Researcher: The target is a DUF3221 domain-containing protein from Bacillaceae: MNKLLYLLVFVILISGCNTNGGSYQAILIYNNDRFILKGYDDKNEYTIDKEIGIVANKVNPNVMPNIHLWSNYLDKGTELFSSKEDSSVILVKRNDQIEVFLKESSD

The starting nanobody is: QLQLVESGGGLVQPGGSLRLSCEASGFTFSDSAMYWYRQAPGKQRELVAFIAHNGQTWYADSVKGRFTISRDNAKNTVYLQMNSLRPEDTAIYYCAKRVIRGYDFTTYWGKGTPVTVSS

Computed backbone of the complex, before any changes:
Amino acid sequence: MNKLLYLLVFVILISGCNTNGGSYQAILIYNNDRFILKGYDDKNEYTIDKEIGIVANKVNPNVMPNIHLWSNYLDKGTELFSSKEDSSVILVKRNDQIEVFLKESSD
Amino acid sequence: QLQLVESGGGLVQPGGSLRLSCEASGFTFSDSAMYWYRQAPGKQRELVAFIAHNGQTWYADSVKGRFTISRDNAKNTVYLQMNSLRPEDTAIYYCAKRVIRGYDFTTYWGKGTPVTVSS
């Protein structure tokens, strides 16, 4: 009985952290635009071009940031890069991988 | 050869102002981000301010509102205007350029310009 209760509680907590179009999307604000985390560049589609900013503040993951260089995911001090291939993405270096943030379409 | 030459440091009283300059050569300045670091006695070198090629800036919390980074692409020069100086701003100030090679970064430093804030 107690193990089944722990499993039910664990499932509820996991379900509460739902990522299906998710209440807790990882967001970066650059200028007045929202950039949404798309994941790692597994297909090597992007090449780092220029340093374009540094994250100024990290807010709670459950908060929607709306101030330039704020993120609910990226730590303060994280460097931001443009891509040679696509002006609608911002790249972040994570050890030997690249995380891709895609500009949210307005409309 | 990549070169960075800082100037404008000196002795100033608390509350005073200084303007640091860094003249750069050996790379396409207008395409490059530029950095100001400082190193106080007995401490590690720390990032103070950053300016991207497109003019976007960043400041450490300890200097925000008091320091202003700017650039003049015609003169290949980056500036740090330092206002309302405090004794804790005493440090050697370094201009820096980072060179990106894939996922590795190399930082090139100037010789530094000393700033002393004291009565």
């Amino acid at each position: 009985m107690n193990k089944l209760l722990y499993l039910l509680v664990f499932v509820i907590l996991i379900s509460g952290c739902n990522t299906n179009g998710g209440s807790y999307q990882a967001i970066l604000i650059y200028n007045n635009d929202r950039f949404i985390l798309k994941g790692y560049d597994d297909k090597n589609e992007y090449t780092i071009d220029k340093e374009i900013g540094i994250v100024a503040n990290k807010v709670n993951p459950n908060v929607m940031p709306n101030i330039h260089l704020w993120s609910n995911y990226l730590d303060k001090g994280t460097e931001l890069f443009s891509s040679k291939e696509d002006s609608s993405v911002i790249l972040v270096k994570r050890n030997d991988q690249i995380e891709v943030f895609l500009k949210e379409s307005s409309d | 050869q990549l070169q960075l030459v800082e100037s404008g440091g000196g002795l100033v009283q608390p509350g005073g102002s200084l303007r640091l300059s860094c003249e750069a050569s050996g790379f396409t300045f207008s395409d490059s981000a530029m950095y100001w670091y400082r190193q106080a006695p007995g401490k590690q070198r720390e990032l103070v301010a950053f300016i991207a090629h497109n003019g976007q800036t960043w400041y450490a919390d300890s200097v925000k509102g008091r320091f202003t980074i700017s650039r003049d692409n015609a003169k290949n020069t980056v500036y740090l205007q330092m206002n309302s100086l405090r004794p804790e701003d005493t440090a050697i100030y370094y201009c820096a350029k980072r060179v990106i090679r894939g996922y590795d970064f190399t930082t090139y430093w100037g010789k530094g310009t000393p700033v002393t804030v004291s009565s």

Modeller: All structures and binding effects here are computed predictions, not experimental measurements.

Researcher: Numbering each chain sequentially, what does A52S in the binder's CDR2 do?

Modeller: It is expected to help, and is carried forward. Serine rests against target Ile52 as alanine did, so the local contacts don't explain the gain. Elsewhere, binder Phe105 gains contact with target Ile48, which may contribute.

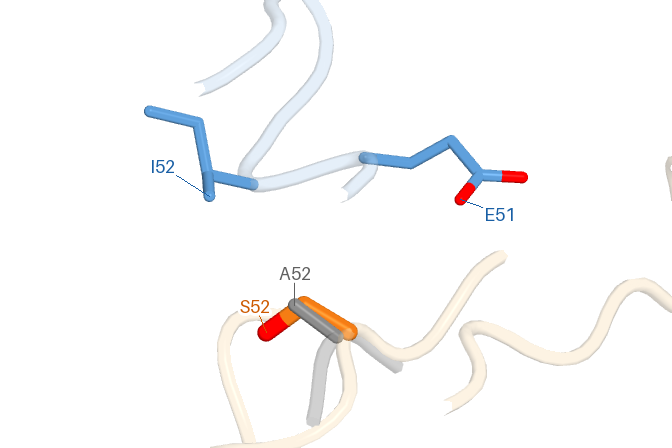
A52S beside target Glu51 and Ile52, with the old side chain gray, the new one orange and target residues blue. Only one of the repeated predictions is pictured each time, with dashes for its possible hydrogen bonds; the text counts only contacts that most of the models share.

Researcher: What about adding S52T+W58F+Y103W, across CDR2 and CDR3?

Modeller: Predicted binding is far weaker, with no reliable placement of the binder. Before these changes, its Ser52 meets target Ile52, Trp58 meets target Ile54 and the Val55 backbone, and Tyr103 meets target Lys93 and Ile98. The loss cannot be assigned to any one change.

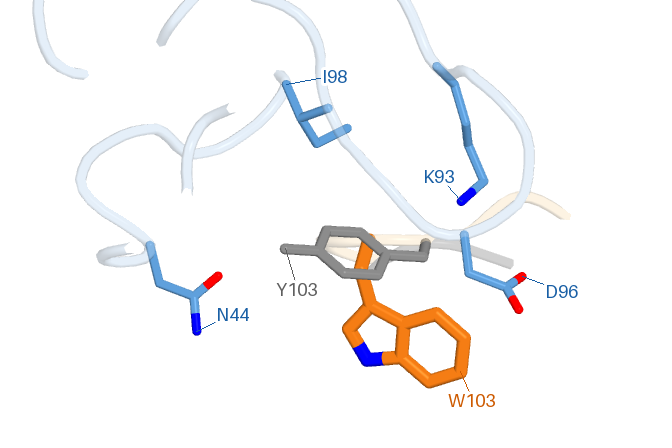
Y103W near target Asn44, Lys93, Asp96 and Ile98.

Researcher: And F50M+W58Y+Y103L, in the same loops?

Modeller: The calculation favors it, making it the best design so far. Binder Met50 keeps target Gly53 and Ile54 but loses Glu51. Binder Tyr58 stays on target Ile54, trading the Val55 hydrogen bond for contact with Lys76 and Gly77. Binder Leu103 loses a backbone hydrogen bond to target Lys93 but nestles against Lys93, Asp96, Gln97 and Ile98. Binder Asn54 also bonds to target Tyr30, and binder Gln56 reaches target Ile52. The credit belongs to the set.

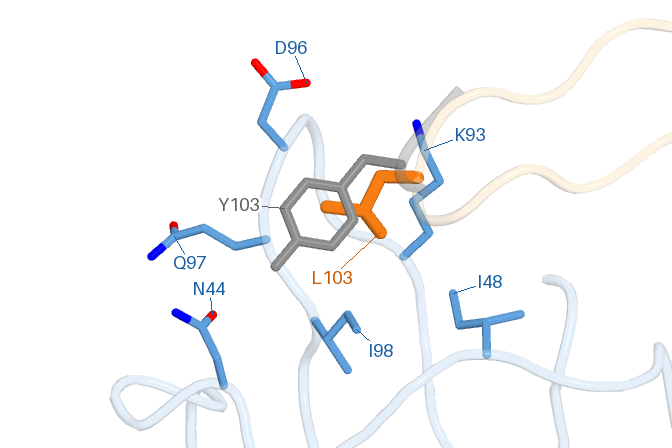
Y103L among target Lys93, Asp96, Gln97 and Ile98.

Researcher: How does L103N alone fare on that design?

Modeller: The modelled interaction gets much weaker. Asparagine hydrogen-bonds to the target's Ile48 backbone and, through its own backbone, to target Lys93. It keeps target Ile98 but leaves Asp96 and Gln97, and the new contacts of binder Asn54 and Gln56 disappear. The polar bonds apparently fail to replace leucine's nonpolar packing.

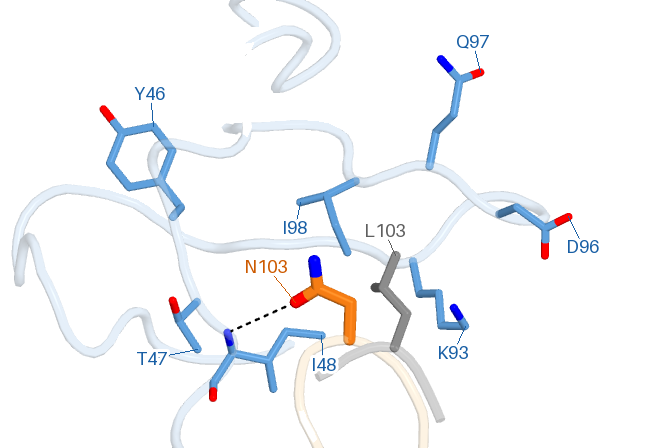
L103N with target Ile48, Lys93, Asp96, Gln97 and Ile98.

Researcher: What if Y58W returns tryptophan to CDR2?

Modeller: That is expected to hurt considerably. Tryptophan keeps target Ile54 but loses Lys76 and Gly77. Target Glu51 gains binder Met50 and Arg98 as partners while losing Ala33, and the hydrogen bonds from binder Tyr35 and Asn54 vanish. In this setting, the larger ring seems to disturb contacts well beyond its own.

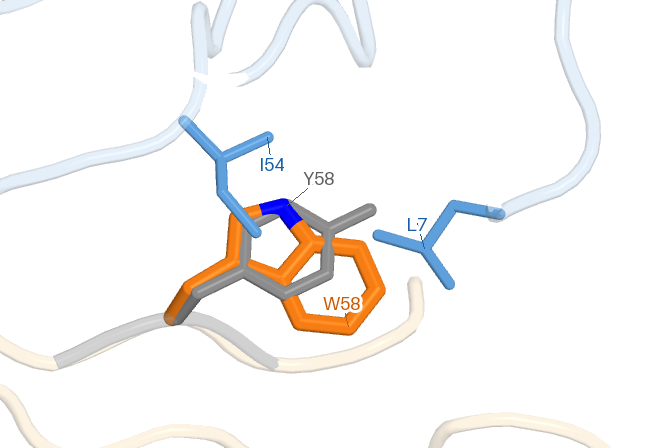
Y58W near target Leu7 and Ile54, with the old binder laid onto the new pose.

Researcher: What does S52R+T57W+I100K do, in CDR2 and CDR3?

Modeller: Predicted binding is much weaker, and the binder finds no convincing position. In the best design so far, its Ser52 meets target Ile52, Thr57 grazes target Leu69, and Ile100 lies against target Ile48, Glu51 and Phe81. Crowding or charge on a largely nonpolar patch could be responsible, but neither is isolated.

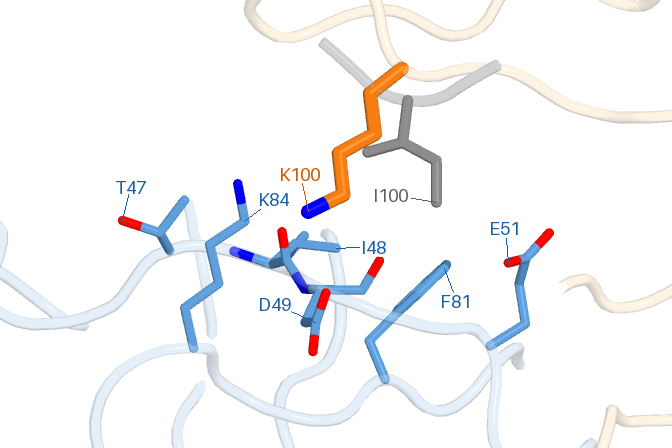
I100K laid onto the earlier pose, near target Ile48, Glu51 and Phe81.

Researcher: And Y58M on its own, in CDR2?

Modeller: It is strongly disfavored by the calculation, and no dependable bound arrangement emerges. Flexible methionine may be unable to reproduce tyrosine's fit against target Ile54, Lys76 and Gly77. The best design so far still carries Met50, Ser52, Tyr58 and Leu103.

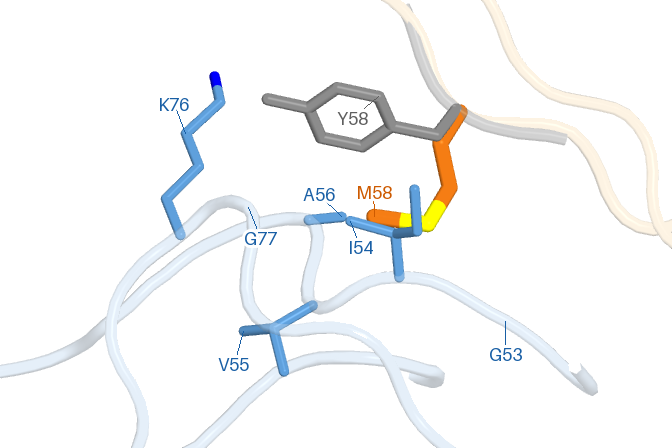
Y58M laid onto the earlier pose, near target Ile54, Lys76 and Gly77.

Researcher: What happens with Y58N+G102I+L103E?

Modeller: The calculation strongly disfavors it and gives no trustworthy complex. The binder loses its Tyr58 ring and nonpolar Leu103, and gains bulk where Gly102 only brushes target Ile48. Glutamate might also be repelled by target Asp96, though the causes cannot be separated.

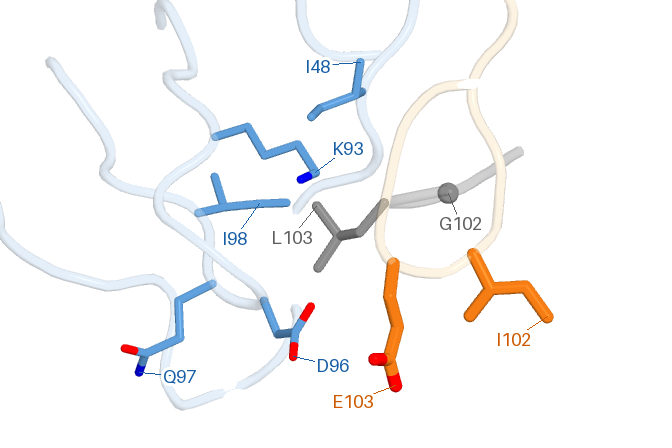
G102I+L103E laid onto the earlier pose, near target Ile48, Lys93, Asp96 and Ile98.

Researcher: How about Y35K+M50F+Y58W, in CDR1 and CDR2?

Modeller: The modelled interaction gets stronger, and this becomes the best design so far. Where binder Tyr35 hydrogen-bonded to target Glu79, Lys35 forms salt bridges with both Glu51 and Glu79. Binder Phe50 spans target Glu51 through Ile54, and binder Trp58 covers target Ile54 and Ala56. Binder Gln56 trades target Ile52 for a hydrogen bond to Asn31, while binder Asn54 and Ile100 lose target Tyr30 and Glu51, respectively. Since Y58W alone is disfavored, its companions evidently matter, plausibly through charge pairing and broader packing.

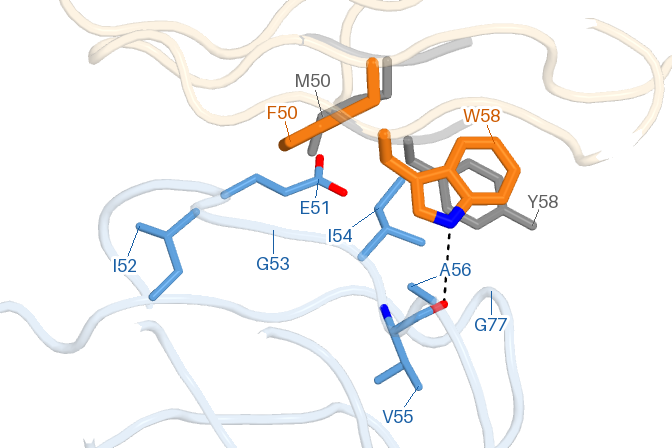
M50F+Y58W along target Glu51 through Ala56.

Researcher: From there, what does Q56L+R98D+L103N do in CDR2 and CDR3?

Modeller: It is expected to hurt badly. Binder Leu56 cannot make glutamine's hydrogen bonds to target Asn31 and His68. Binder Asp98 replaces a salt bridge to target Glu79 with negative charge near Glu51 and Glu79, a likely repulsion. Binder Asn103 bonds to the target backbone but loses Gln97. A new salt bridge between binder Asp104 and target Lys93 does not rescue the set.

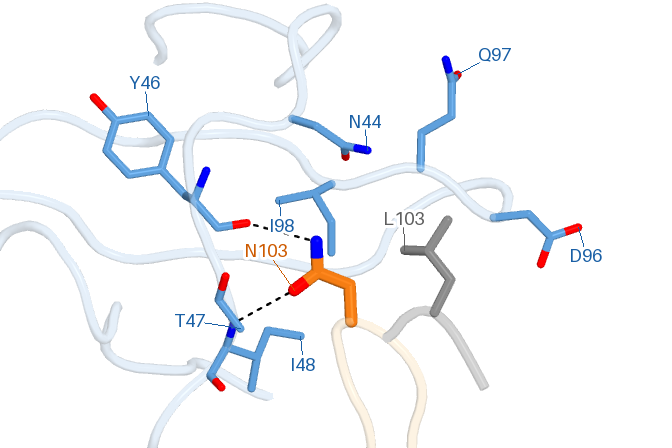
L103N near target Tyr46, Ile48, Gln97 and Ile98.

Researcher: And W58T+R101S+F105L, in those same loops?

Modeller: Predicted binding is about the same, so the changes are not kept. Binder Thr58 retains target Ile54 without Ala56, and binder Leu105 retains target Phe81 and Lys93 without Ile48. Binder position 101 has no lasting contact either way. Smaller side chains seem tolerable when the central packing survives.

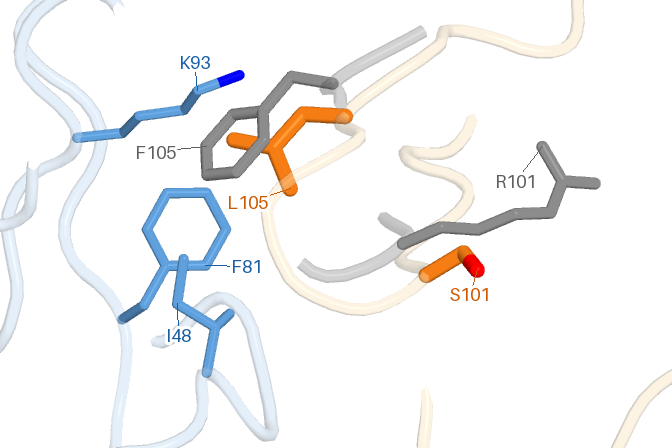
R101S+F105L with target Ile48, Phe81 and Lys93.

Researcher: What about S52K+L103R+F105W?

Modeller: The modelled interaction gets far weaker, despite new polar contacts. Binder Lys52 bonds to target Tyr30 and the Ile52 backbone, binder Arg103 pairs with target Asp41, and binder Trp105 keeps phenylalanine's partners. But the binder shifts, and its Asp31, Ala33 and Phe50 lose target Lys50, Glu51 and Ile52, respectively. The larger side chains may gain contacts at the expense of overall fit.

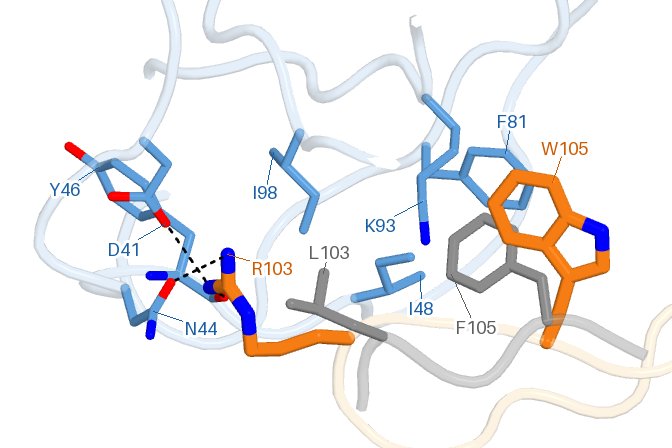
L103R+F105W near target Asp41, Asn44, Phe81 and Lys93, with the old binder laid onto the new pose.

Researcher: What does W58T do by itself?

Modeller: It leaves predicted binding essentially unchanged, and Trp58 stays. Threonine touches target Ile54 and Ala56 and adds a hydrogen bond to the Ile54 backbone, while binder Leu103 loses target Gln97. Alongside binder Lys35 and Phe50, a large ring appears unnecessary here.

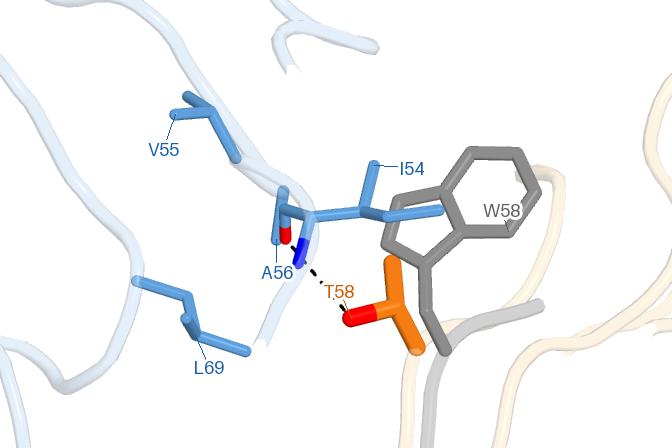
W58T beside target Ile54, Val55, Ala56 and Leu69.

Researcher: And A33R, in CDR1?

Modeller: The calculation heavily disfavors it, and cannot place the binder with confidence. Binder Ala33 sits directly against target Glu51. Arginine would complement that charge, but probably lacks room.

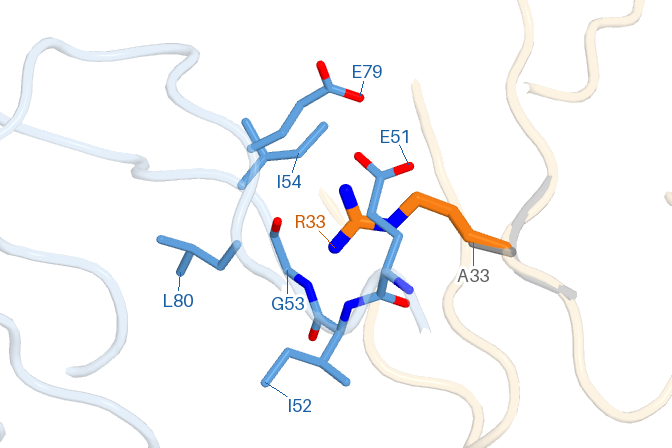
A33R laid onto the earlier pose, near target Glu51, Ile52 and Glu79.

Researcher: How does A33K+I100E+F105S compare with the best design so far?

Modeller: Predicted binding is far weaker, with no settled arrangement. Lysine may crowd target Glu51, while the CDR3 changes put polar groups where nonpolar ones covered target Ile48 and Phe81. Any of these could contribute.

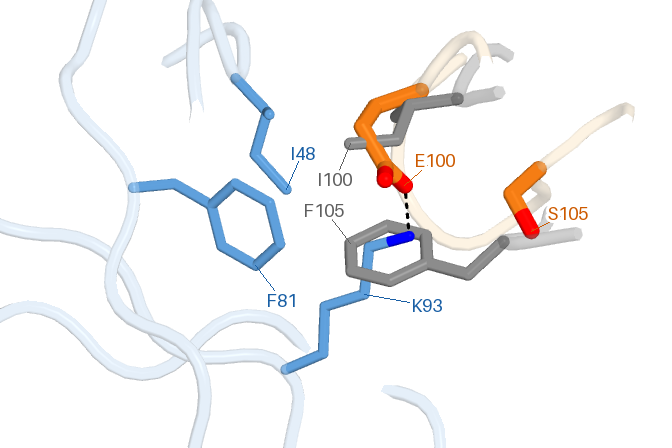
I100E+F105S with target Ile48, Phe81 and Lys93.

Researcher: What about D31S+K35S+R98P, in CDR1 and CDR3?

Modeller: That is expected to hurt greatly. The binder sits differently, with its Ser31 bonding to target Ser23 where Asp31 had rested on target Lys50. Binder Ser35 and Pro98 only skim the target around Gln25. Losing the salt bridges to target Glu51 and Glu79 plausibly removes an anchor, though proline may also reshape the loop.

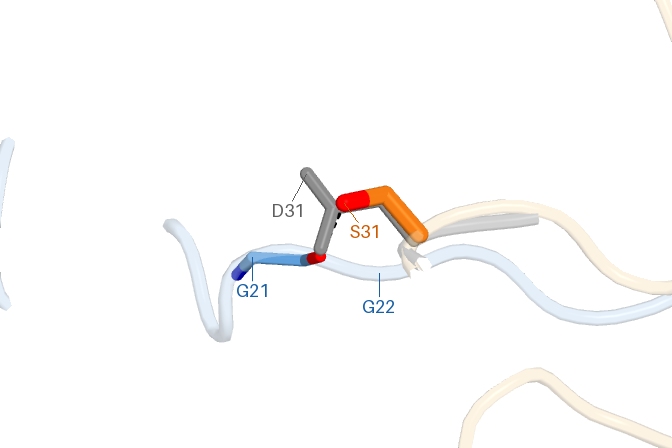
D31S near target Gly21 and Gly22, with the old binder laid onto the new pose.

Researcher: Which design is best overall?

Modeller: The one produced by Y35K+M50F+Y58W, whose predicted binding is far stronger than the start's, with a confidently modelled interface. Its net changes are Y35K+A52S+Y103L: QLQLVESGGGLVQPGGSLRLSCEASGFTFSDSAMKWYRQAPGKQRELVAFISHNGQTWYADSVKGRFTISRDNAKNTVYLQMNSLRPEDTAIYYCAKRVIRGLDFTTYWGKGTPVTVSS

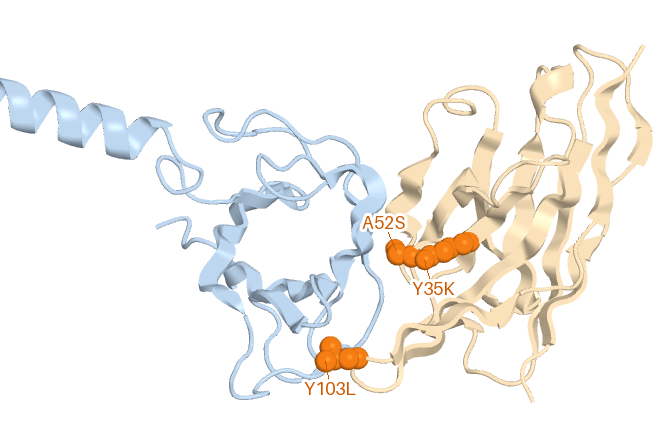
The final complex, with the target pale blue, the binder pale orange and side chains that differ from the start as orange spheres.

Researcher: What does this target want from a binder?

Modeller: The predictions favor positive charge at binder positions 35 and 98, facing target Glu51 and Glu79. Around that, they favor nonpolar packing: binder Phe50 along target Glu51 through Ile54, binder Ile100 and Phe105 over target Ile48 and Phe81, and binder Leu103 against target Gln97 and Ile98. The favored design keeps small residues at binder positions 33 and 52, hydrogen bonds from binder Gln56 to target Asn31 and His68, and a salt bridge from framework Asp61 to target Lys76.

Binder position 58 covers target Ile54, and its preference depends on the rest of the binder: tyrosine is favored alongside Tyr35 and Met50, while tryptophan and threonine fare alike alongside Lys35 and Phe50.

The predictions argue against arginine at binder position 33 and asparagine at 103. Less directly, the combined changes caution against long charged residues at 52, negative charge at 98 and polar replacements at 100 and 105.